A small helical binder has to solve a mixed chemical problem at this site on a DinB family protein from Alicyclobacillaceae. Hydrophobic side chains lie among histidines, charged groups and loop backbone, so covering the oily surface risks cutting polar groups off from water. All structures here are models, and every effect on binding is computed from them rather than measured.

Target sequence: MTKVAPFADAWLRHRLITSDILDGLTDDHALEFKPWDGAMSLRELVVHMLVAADMFTSTVQNGSFSRPNPDALPKPTTLAELRAATHDFTNRTKDQLASISDETYDKMIDTTQVFGQPLPAHALLGIMKDHEIHHKGQLFVYGRMLGMEKMPPIVRRTI

Starting binder sequence: MKTEAEQALDIFFPGQEAVKEKLKKLAKERGIKEEDVANLAMYLAIMFYNDEDVIEEGVDLWLKKKQ

Co-folded model of the target and the binder:
Amino acid sequence: MTKVAPFADAWLRHRLITSDILDGLTDDHALEFKPWDGAMSLRELVVHMLVAADMFTSTVQNGSFSRPNPDALPKPTTLAELRAATHDFTNRTKDQLASISDETYDKMIDTTQVFGQPLPAHALLGIMKDHEIHHKGQLFVYGRMLGMEKMPPIVRRTI
Amino acid sequence: MKTEAEQALDIFFPGQEAVKEKLKKLAKERGIKEEDVANLAMYLAIMFYNDEDVIEEGVDLWLKKKQ
């Protein structure tokens, strides 16, 4: 069992809650919902979560910050497309995490241009999970405001 | 055609036009080079709540860390 495996399992349990919330939505107009004028729309929030996790895992794999390709960002226009993008990115991130060796997990990554100092790969993965959980918390609020009555738990015991 | 800096702002602050405008203004005022704006955007999106008032403090902190 690799050092990353417990982390990957924990991250996935949080990501699957995002999918559970999306499964509870029923109207494509939900994609454009903003809780206030300056907020991300629901679509923008979810895509941001997907792309951010992909950026962190790519950064760890490459040993340097890897910005998302703007031409490759998902642009879903229906709930079905948003769910599909979520499934595709989740599988991609799962595979990327599974490829991280113990050596890579412990490797110092030169994040100086962003954080002013290098960080170990596992610290970047910690930030990835913190970011996922933070935005997942926001997504619960979006779902509630859109009229979802039954919400998933905030911690998932099963995959 | 969007610059690299503008592309990065769209990636890290999607739909948050007031925040992006504030960051562009601050970057100019603080003499932050175009090539560094993407790194600044990433730092702020990770470390700070995306609020116009908090963003200026984040920019100043980021500049201090780069010394």

Each round makes one or more swaps in the binder and is compared with the parent sequence, the best design up to that point.

## Round 1: F12L/G15K

Phe12, in the binder's first helix, rests against target Met55, while Gly15, in the following loop, grazes target Lys34, Gly38, Ala39 and Glu44. With F12L/G15K, predicted affinity decreases sharply. The variant cannot be placed reliably on the target, and neither swap can be singled out.

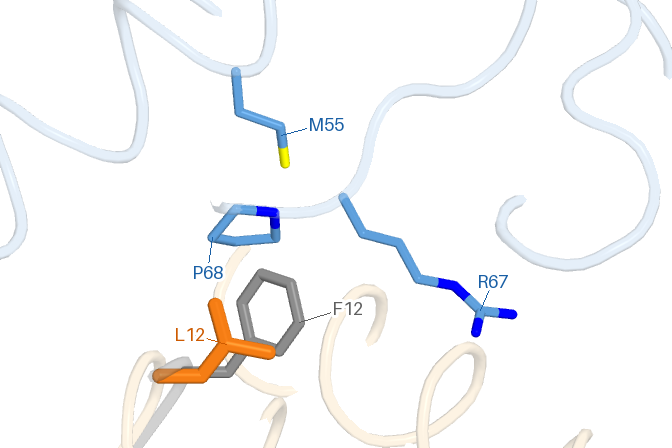
F12L near target Met55, Arg67 and Pro68, with the old side chain gray, the new one orange and target residues blue. These views use one predicted model apiece and draw its polar contacts as dashes; the text counts only contacts that most of the models share.

## Round 2: M42I

M42I changes a third-helix methionine that touches target Met55, Phe65 and Val114. Computed binding goes up, and this becomes the parent sequence. Ile42 keeps all three partners and adds target Arg67, which binder Ala38 releases. Binder Phe12 also gains target Pro68, and binder Ile46 gains target His131. A stiffer, branched side chain may seat the helix more snugly.

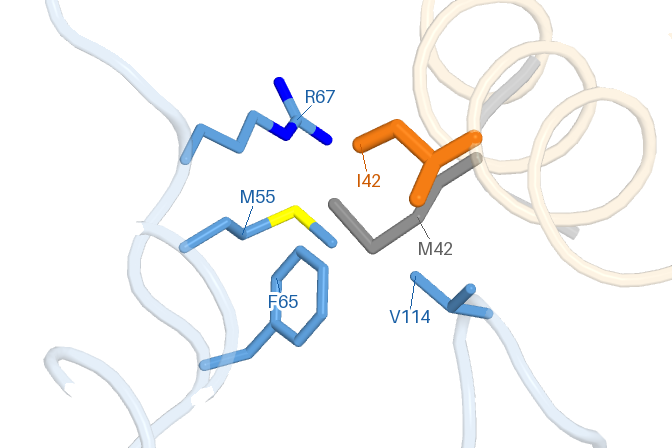
M42I with target Met55, Phe65, Arg67 and Val114.

## Round 3: P14W/W62V

Loop residue Pro14 lies against target Met40 and Glu44, and Trp62, in the fourth helix, hydrogen-bonds to the backbone of target Val114. P14W/W62V gives a large predicted loss. Trp14 touches target Arg43, Glu44 and Val47 but not Met40, Val62 has no lasting partner, and binder Gly15 loses a backbone hydrogen bond to target Lys34. Either swap could be responsible.

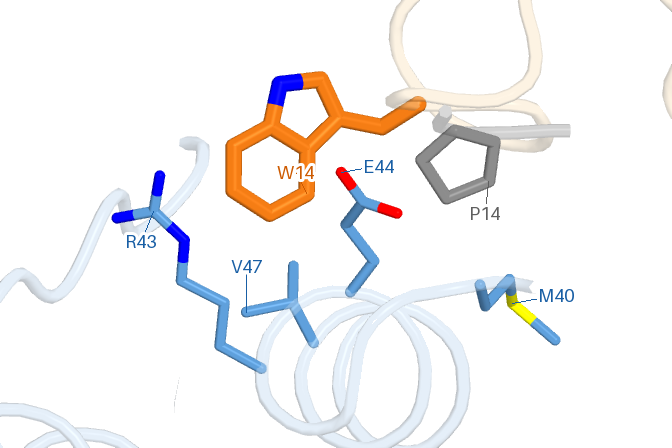
P14W with target Met40, Arg43, Glu44 and Val47.

## Round 4: Y43R/A45S/I46V

In the third helix, Tyr43 covers target Val114 and Phe115, Ala45 skims target His48 and His131, and Ile46 meets target Met55, Phe56, Phe115 and His131. Predicted binding is essentially unchanged by Y43R/A45S/I46V, so the parent sequence stays. Arg43 and Ser45 keep the old contacts, Val46 trades target Met55 for Ile127, and binder Trp62 loses its hydrogen bond. Arginine's long hydrocarbon stem may stand in for the ring, although opposing effects could also cancel.

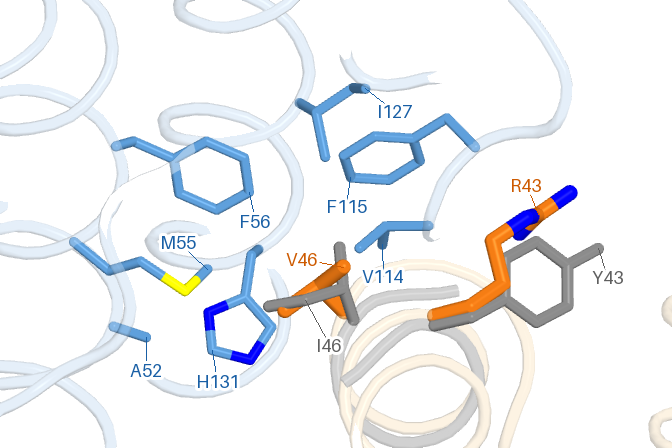
I46V and Y43R with target residues including Met55, Phe56, Val114, Phe115 and Ile127.

## Round 5: G15A

G15A adds a methyl group to the glycine whose backbone hydrogen-bonds to target Lys34. The swap is predicted to impair binding. Ala15 lacks that bond and only brushes target Glu44, while binder Pro14 leaves target Met40 and binder Tyr43 leaves target Phe115. The loop may need the close approach or unusual backbone angles that glycine allows.

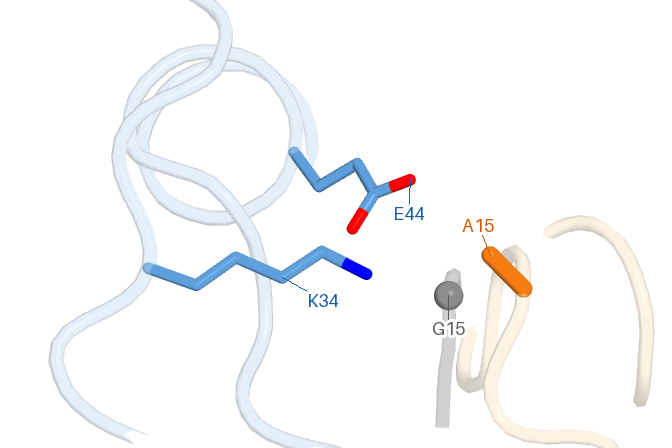
G15A with target Lys34 and Glu44.

## Round 6: I11V/G15V/K65E

Ile11, in the first helix, sits against target Pro68 and Pro70, Gly15 bonds to target Lys34, and Lys65, in the fourth helix, grazes target Phe115 and Gly116. Computed binding goes down steeply with I11V/G15V/K65E. Val11 adds target Leu73, Glu65 has no steady partner, and Val15 touches and hydrogen-bonds to target Glu44 instead of Lys34. Binder Phe12 and Pro14 lose target Met55 and Met40, respectively. Round 5 makes the glycine swap a suspect, though it is not isolated here.

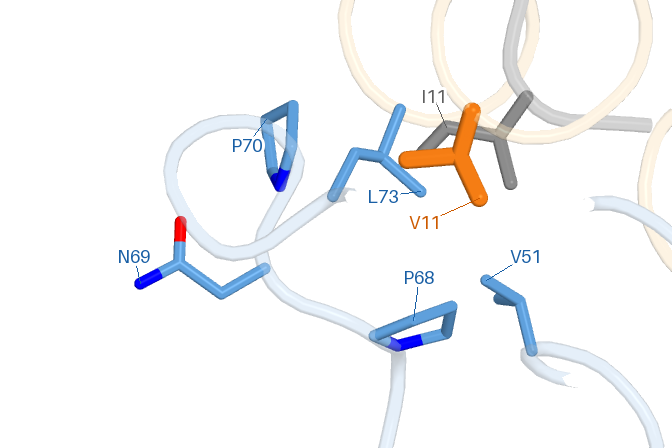
I11V with target Val51, Pro68, Asn69, Pro70 and Leu73.

## Round 7: Q16Y

Q16Y puts an aromatic ring in place of a loop glutamine that leans on target Met40. Predicted binding is much weaker. No dependable bound arrangement emerges, so contacts cannot explain the result; the ring may simply be too bulky for this loop.

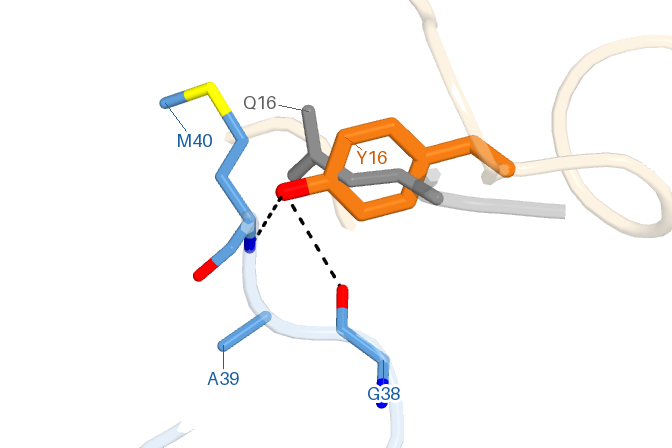
Q16Y near target Gly38, Ala39 and Met40.

## Round 8: P14Y/G15Y/A45N

P14Y/G15Y/A45N replaces the proline against target Met40 and Glu44, the glycine bonded to target Lys34, and the alanine beside target His48 and His131. The predicted loss is large, and the binder's position is again uncertain. Adjacent tyrosines could distort the loop, but a contribution from Asn45 cannot be excluded.

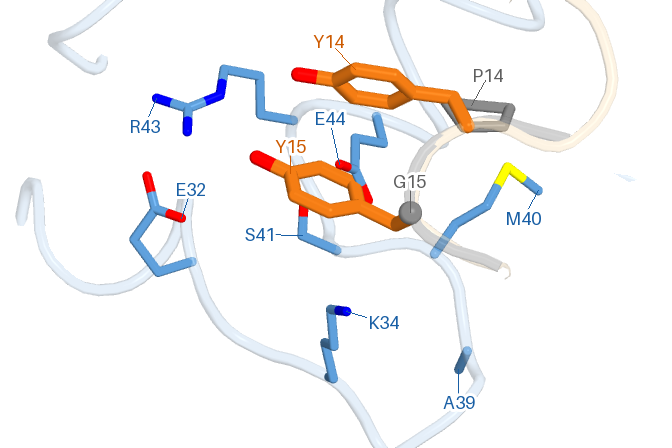
P14Y and G15Y, laid onto the earlier design's pose, near target residues including Lys34, Met40 and Glu44.

## Round 9: A38S/N39Q

In the third helix, Ala38 lightly touches target Arg67, while Asn39 hydrogen-bonds to that arginine and contacts target Gln113 and Val114. Predicted affinity decreases with A38S/N39Q. Ser38 remains marginal, and the longer Gln39 bonds to target Gln113 instead. Binder Ile42 and Ile46 lose target Arg67 and His131, respectively, suggesting that the pair of swaps shifts the helix.

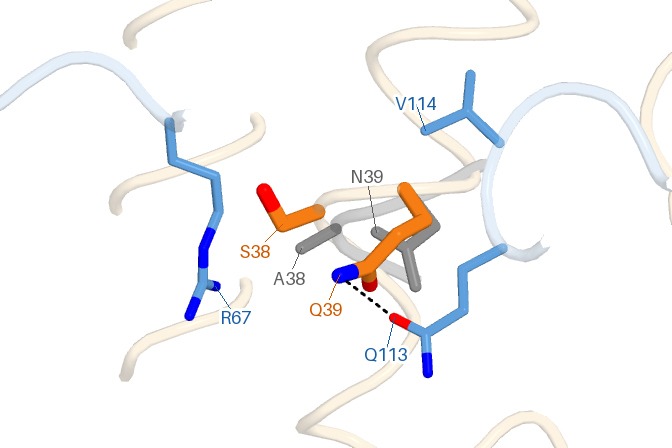
N39Q and A38S with target Arg67, Gln113 and Val114.

## Round 10: Y49F

Y49F removes the hydroxyl from a loop tyrosine that rests on target His134. Computed binding stays about level, and the swap is not kept. Phe49 meets target Trp36 instead, and binder Ala38 regains target Arg67. The hydroxyl appears dispensable, perhaps because one ring contact replaces another.

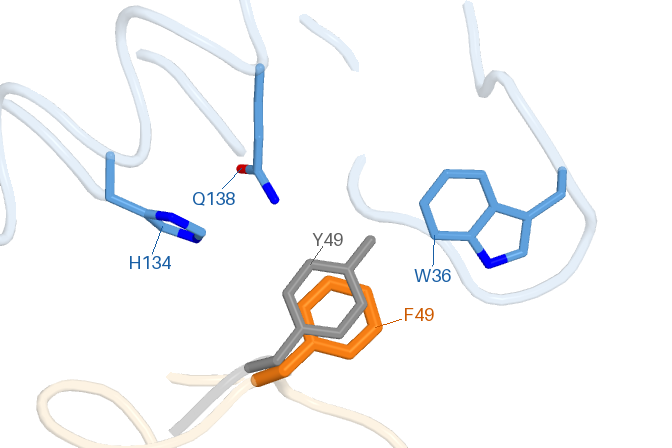
Y49F with target Trp36, His134 and Gln138.

## Round 11: K66Q

Lys66, near the end of the fourth helix, makes only glancing contact with target Gln113 in the parent sequence. K66Q is predicted to improve binding and is carried forward. Gln66 hydrogen-bonds to the backbone of target Thr112. Its shorter, neutral side chain probably suits this exposed backbone better than a mobile, charged lysine.

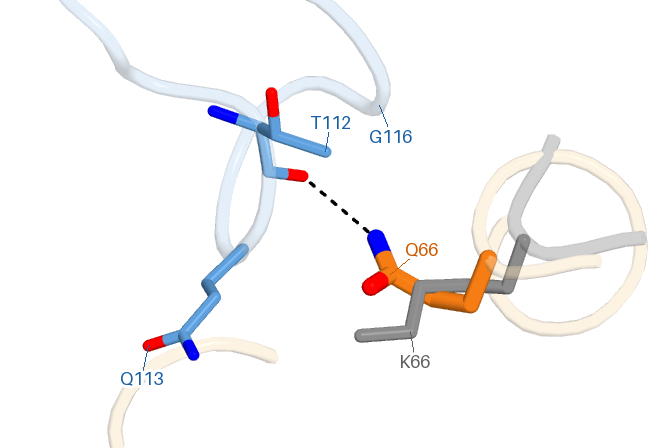
K66Q with target Thr112, Gln113 and Gly116.

## Round 12: G15Y

G15Y, now on its own, replaces the glycine bonded to target Lys34. Predicted affinity decreases greatly. Tyr15 lies against target Glu44, the Lys34 bond is gone, and binder Pro14 loses both target Met40 and Glu44. As with alanine, a side chain here seems to dislodge the loop.

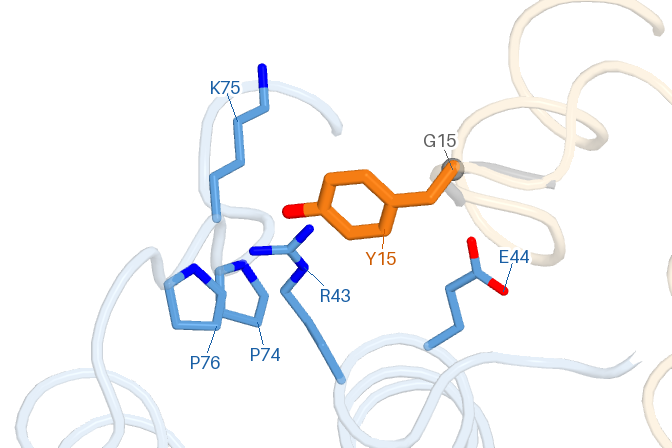
G15Y, with the old binder laid onto the new pose, near target Arg43, Glu44, Pro74, Lys75 and Pro76.

## Round 13: F12L

F12L alone removes the ring that contacts target Met55 and Pro68. Predicted binding is weaker. Leu12 only skims target His48 and Pro68, and binder Gly15 loses its bond to target Lys34. Leucine's branched shape may fit poorly enough to unsettle the neighboring loop.

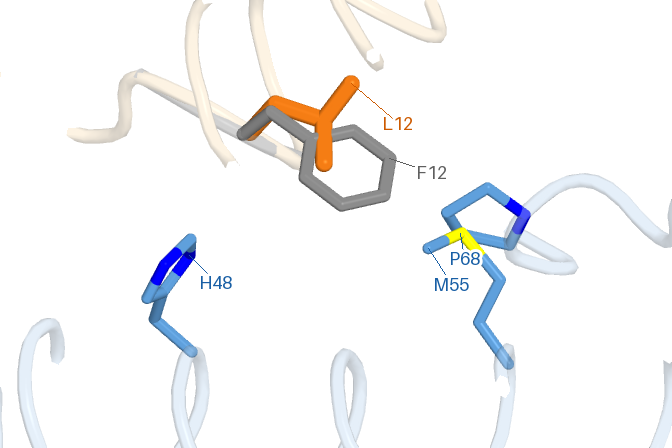
F12L with target His48, Met55 and Pro68.

## Round 14: Q16N/I46A/K65A

Q16N/I46A/K65A shortens the glutamine on target Met40, the isoleucine among target Met55, Phe56, Phe115 and His131, and the lysine near target Phe115 and Gly116. Computed binding goes down a long way. Ala46 retains only Phe115, Asn16 bonds to the backbone of target Gly38, and Ala65 stays peripheral. Binder Gly15 also loses its bond to target Lys34. Lost hydrophobic contact and a rearranged loop are both plausible causes.

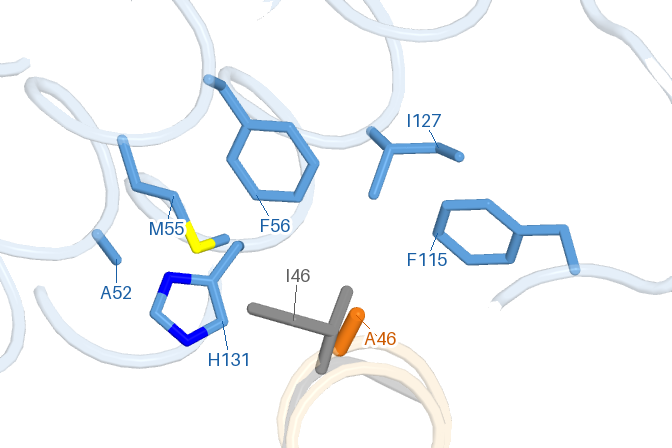
I46A with target residues including Met55, Phe56, Phe115 and His131.

## Round 15: P14K

P14K puts a flexible, positive side chain where proline meets target Met40 and Glu44. The result is a predicted loss. Lys14 touches Glu44 without forming a salt bridge and gives up Met40. Proline's compact ring probably helps to hold the loop against both.

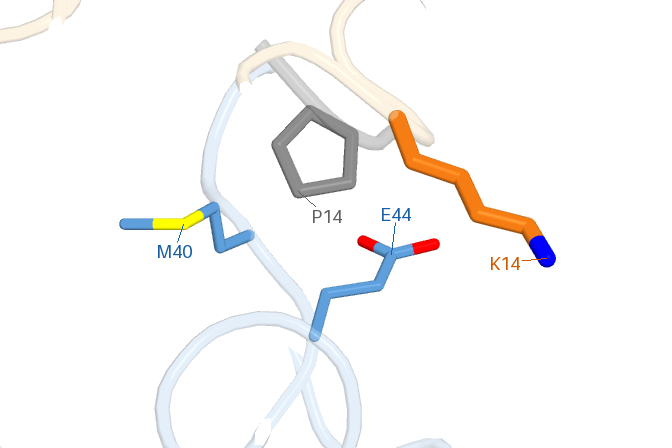
P14K with target Met40 and Glu44.

## Round 16: I42Y

Ile42 sits among target Met55, Phe65, Arg67 and Val114. I42Y is predicted to impair binding severely. Tyr42 keeps all but Arg67, while binder Ile46 loses target Met55 and binder Gln66 loses its bond to target Thr112. A space that accepts methionine and favors isoleucine may be too tight for the ring.

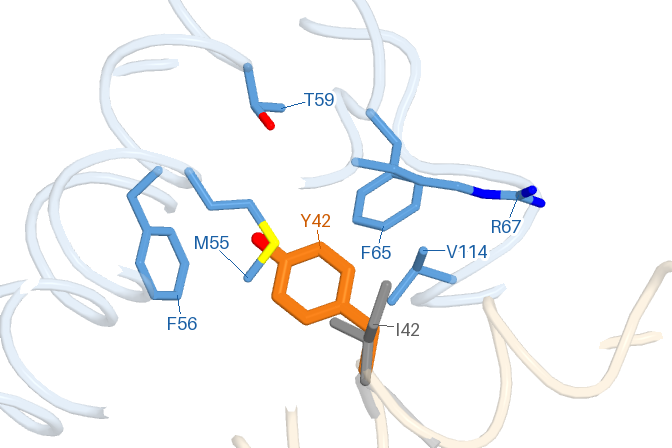
I42Y with target residues including Met55, Phe65, Arg67 and Val114.

## Round 17: F12M/A45S

Phe12 contacts target Met55 and Pro68, and Ala45 lies at the fringe of target His48 and His131. With F12M/A45S, predicted affinity increases, and both swaps enter the parent sequence. Met12 only grazes target His48 and Pro68, much as leucine did, and Ser45 is as marginal as alanine. The contacts do not explain the gain, and neither swap is tested alone.

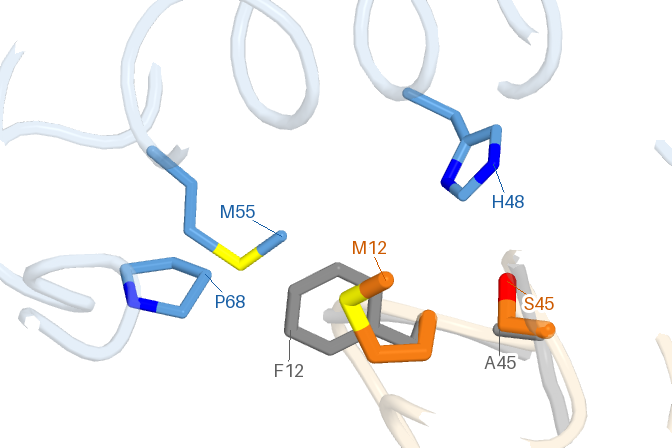
F12M and A45S with target His48, Met55 and Pro68.

## Round 18: F13L

F13L alters a loop residue with no steady target contact. Computed binding goes down. Leu13 has no target partner either, although binder Met12 now reaches target Met55 and binder Ser45 hydrogen-bonds to target His48. These additions do not account for a loss; the phenylalanine may support the binder's own fold.

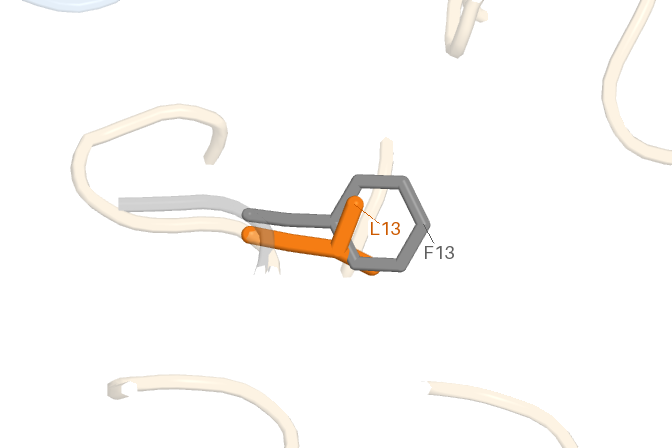
F13L, with no target residue close enough to be drawn.

## Round 19: Q7E/A8I/I55V

In the first helix, Gln7 brushes target Pro70 and Ala8 has no lasting target partner; nor does binder Ile55, in the fourth. Q7E/A8I/I55V brings a predicted gain and is kept. Glu7 settles against target Pro70, Ile8 reaches target Pro68, and binder Ile11 adds target Val51, while Val55 still makes no steady contact. Fuller cover of the proline rings is a likely reason, but the swaps cannot be separated.

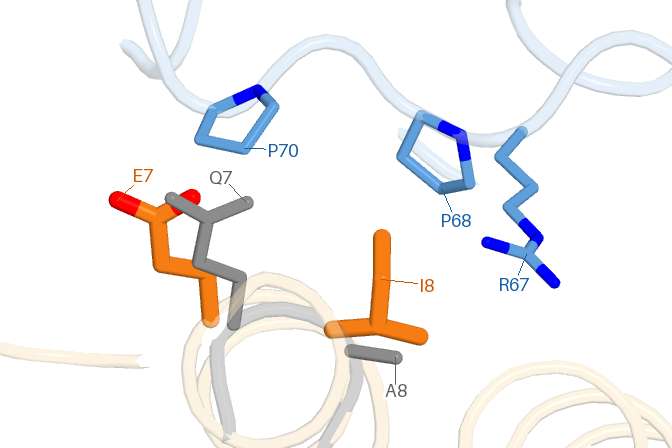
Q7E and A8I with target Arg67, Pro68 and Pro70.

## The resulting design

The best design overall comes from round 19 and carries Q7E/A8I/F12M/M42I/A45S/I55V/K66Q. Its predicted binding is much stronger than that of the starting binder, and its interface is modelled with confidence.

Final binder sequence: MKTEAEEILDIMFPGQEAVKEKLKKLAKERGIKEEDVANLAIYLSIMFYNDEDVVEEGVDLWLKKQQ

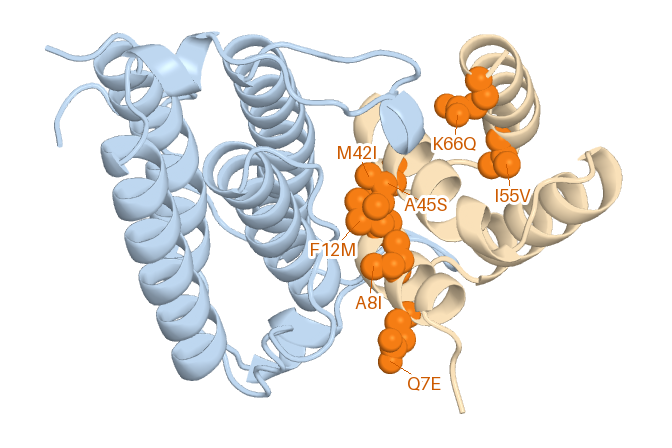
The final complex, with the target pale blue, the binder pale orange and side chains that differ from the start as orange spheres.

## What the target asks of a binder

The predictions favor medium-sized aliphatic side chains at the center of the interface. Binder Ile42 and Ile46 together cover target Met55, Phe56, Phe65, Val114 and Phe115, helped by binder Tyr43 and Met47. Tyrosine at 42 is best avoided, and alanine at 46 is suspect. Along the first helix, binder Glu7, Ile8 and Ile11 cover target Pro68 and Pro70. At binder position 12, leucine is disfavored, while methionine is favored in combination with Ser45.

Around this core, the predictions favor polar groups of suitable reach. Binder Glu4 forms a salt bridge with target Arg67, and binder Asn39 hydrogen-bonds to the same arginine. Binder Trp62 and Gln66 bond to the backbone of target Val114 and Thr112, respectively.

The binder's loop from 13 to 16 tolerates none of the changes tried. The predictions favor keeping Phe13, Pro14, Gly15 and Gln16, and above all avoiding bulky side chains at 15 and 16.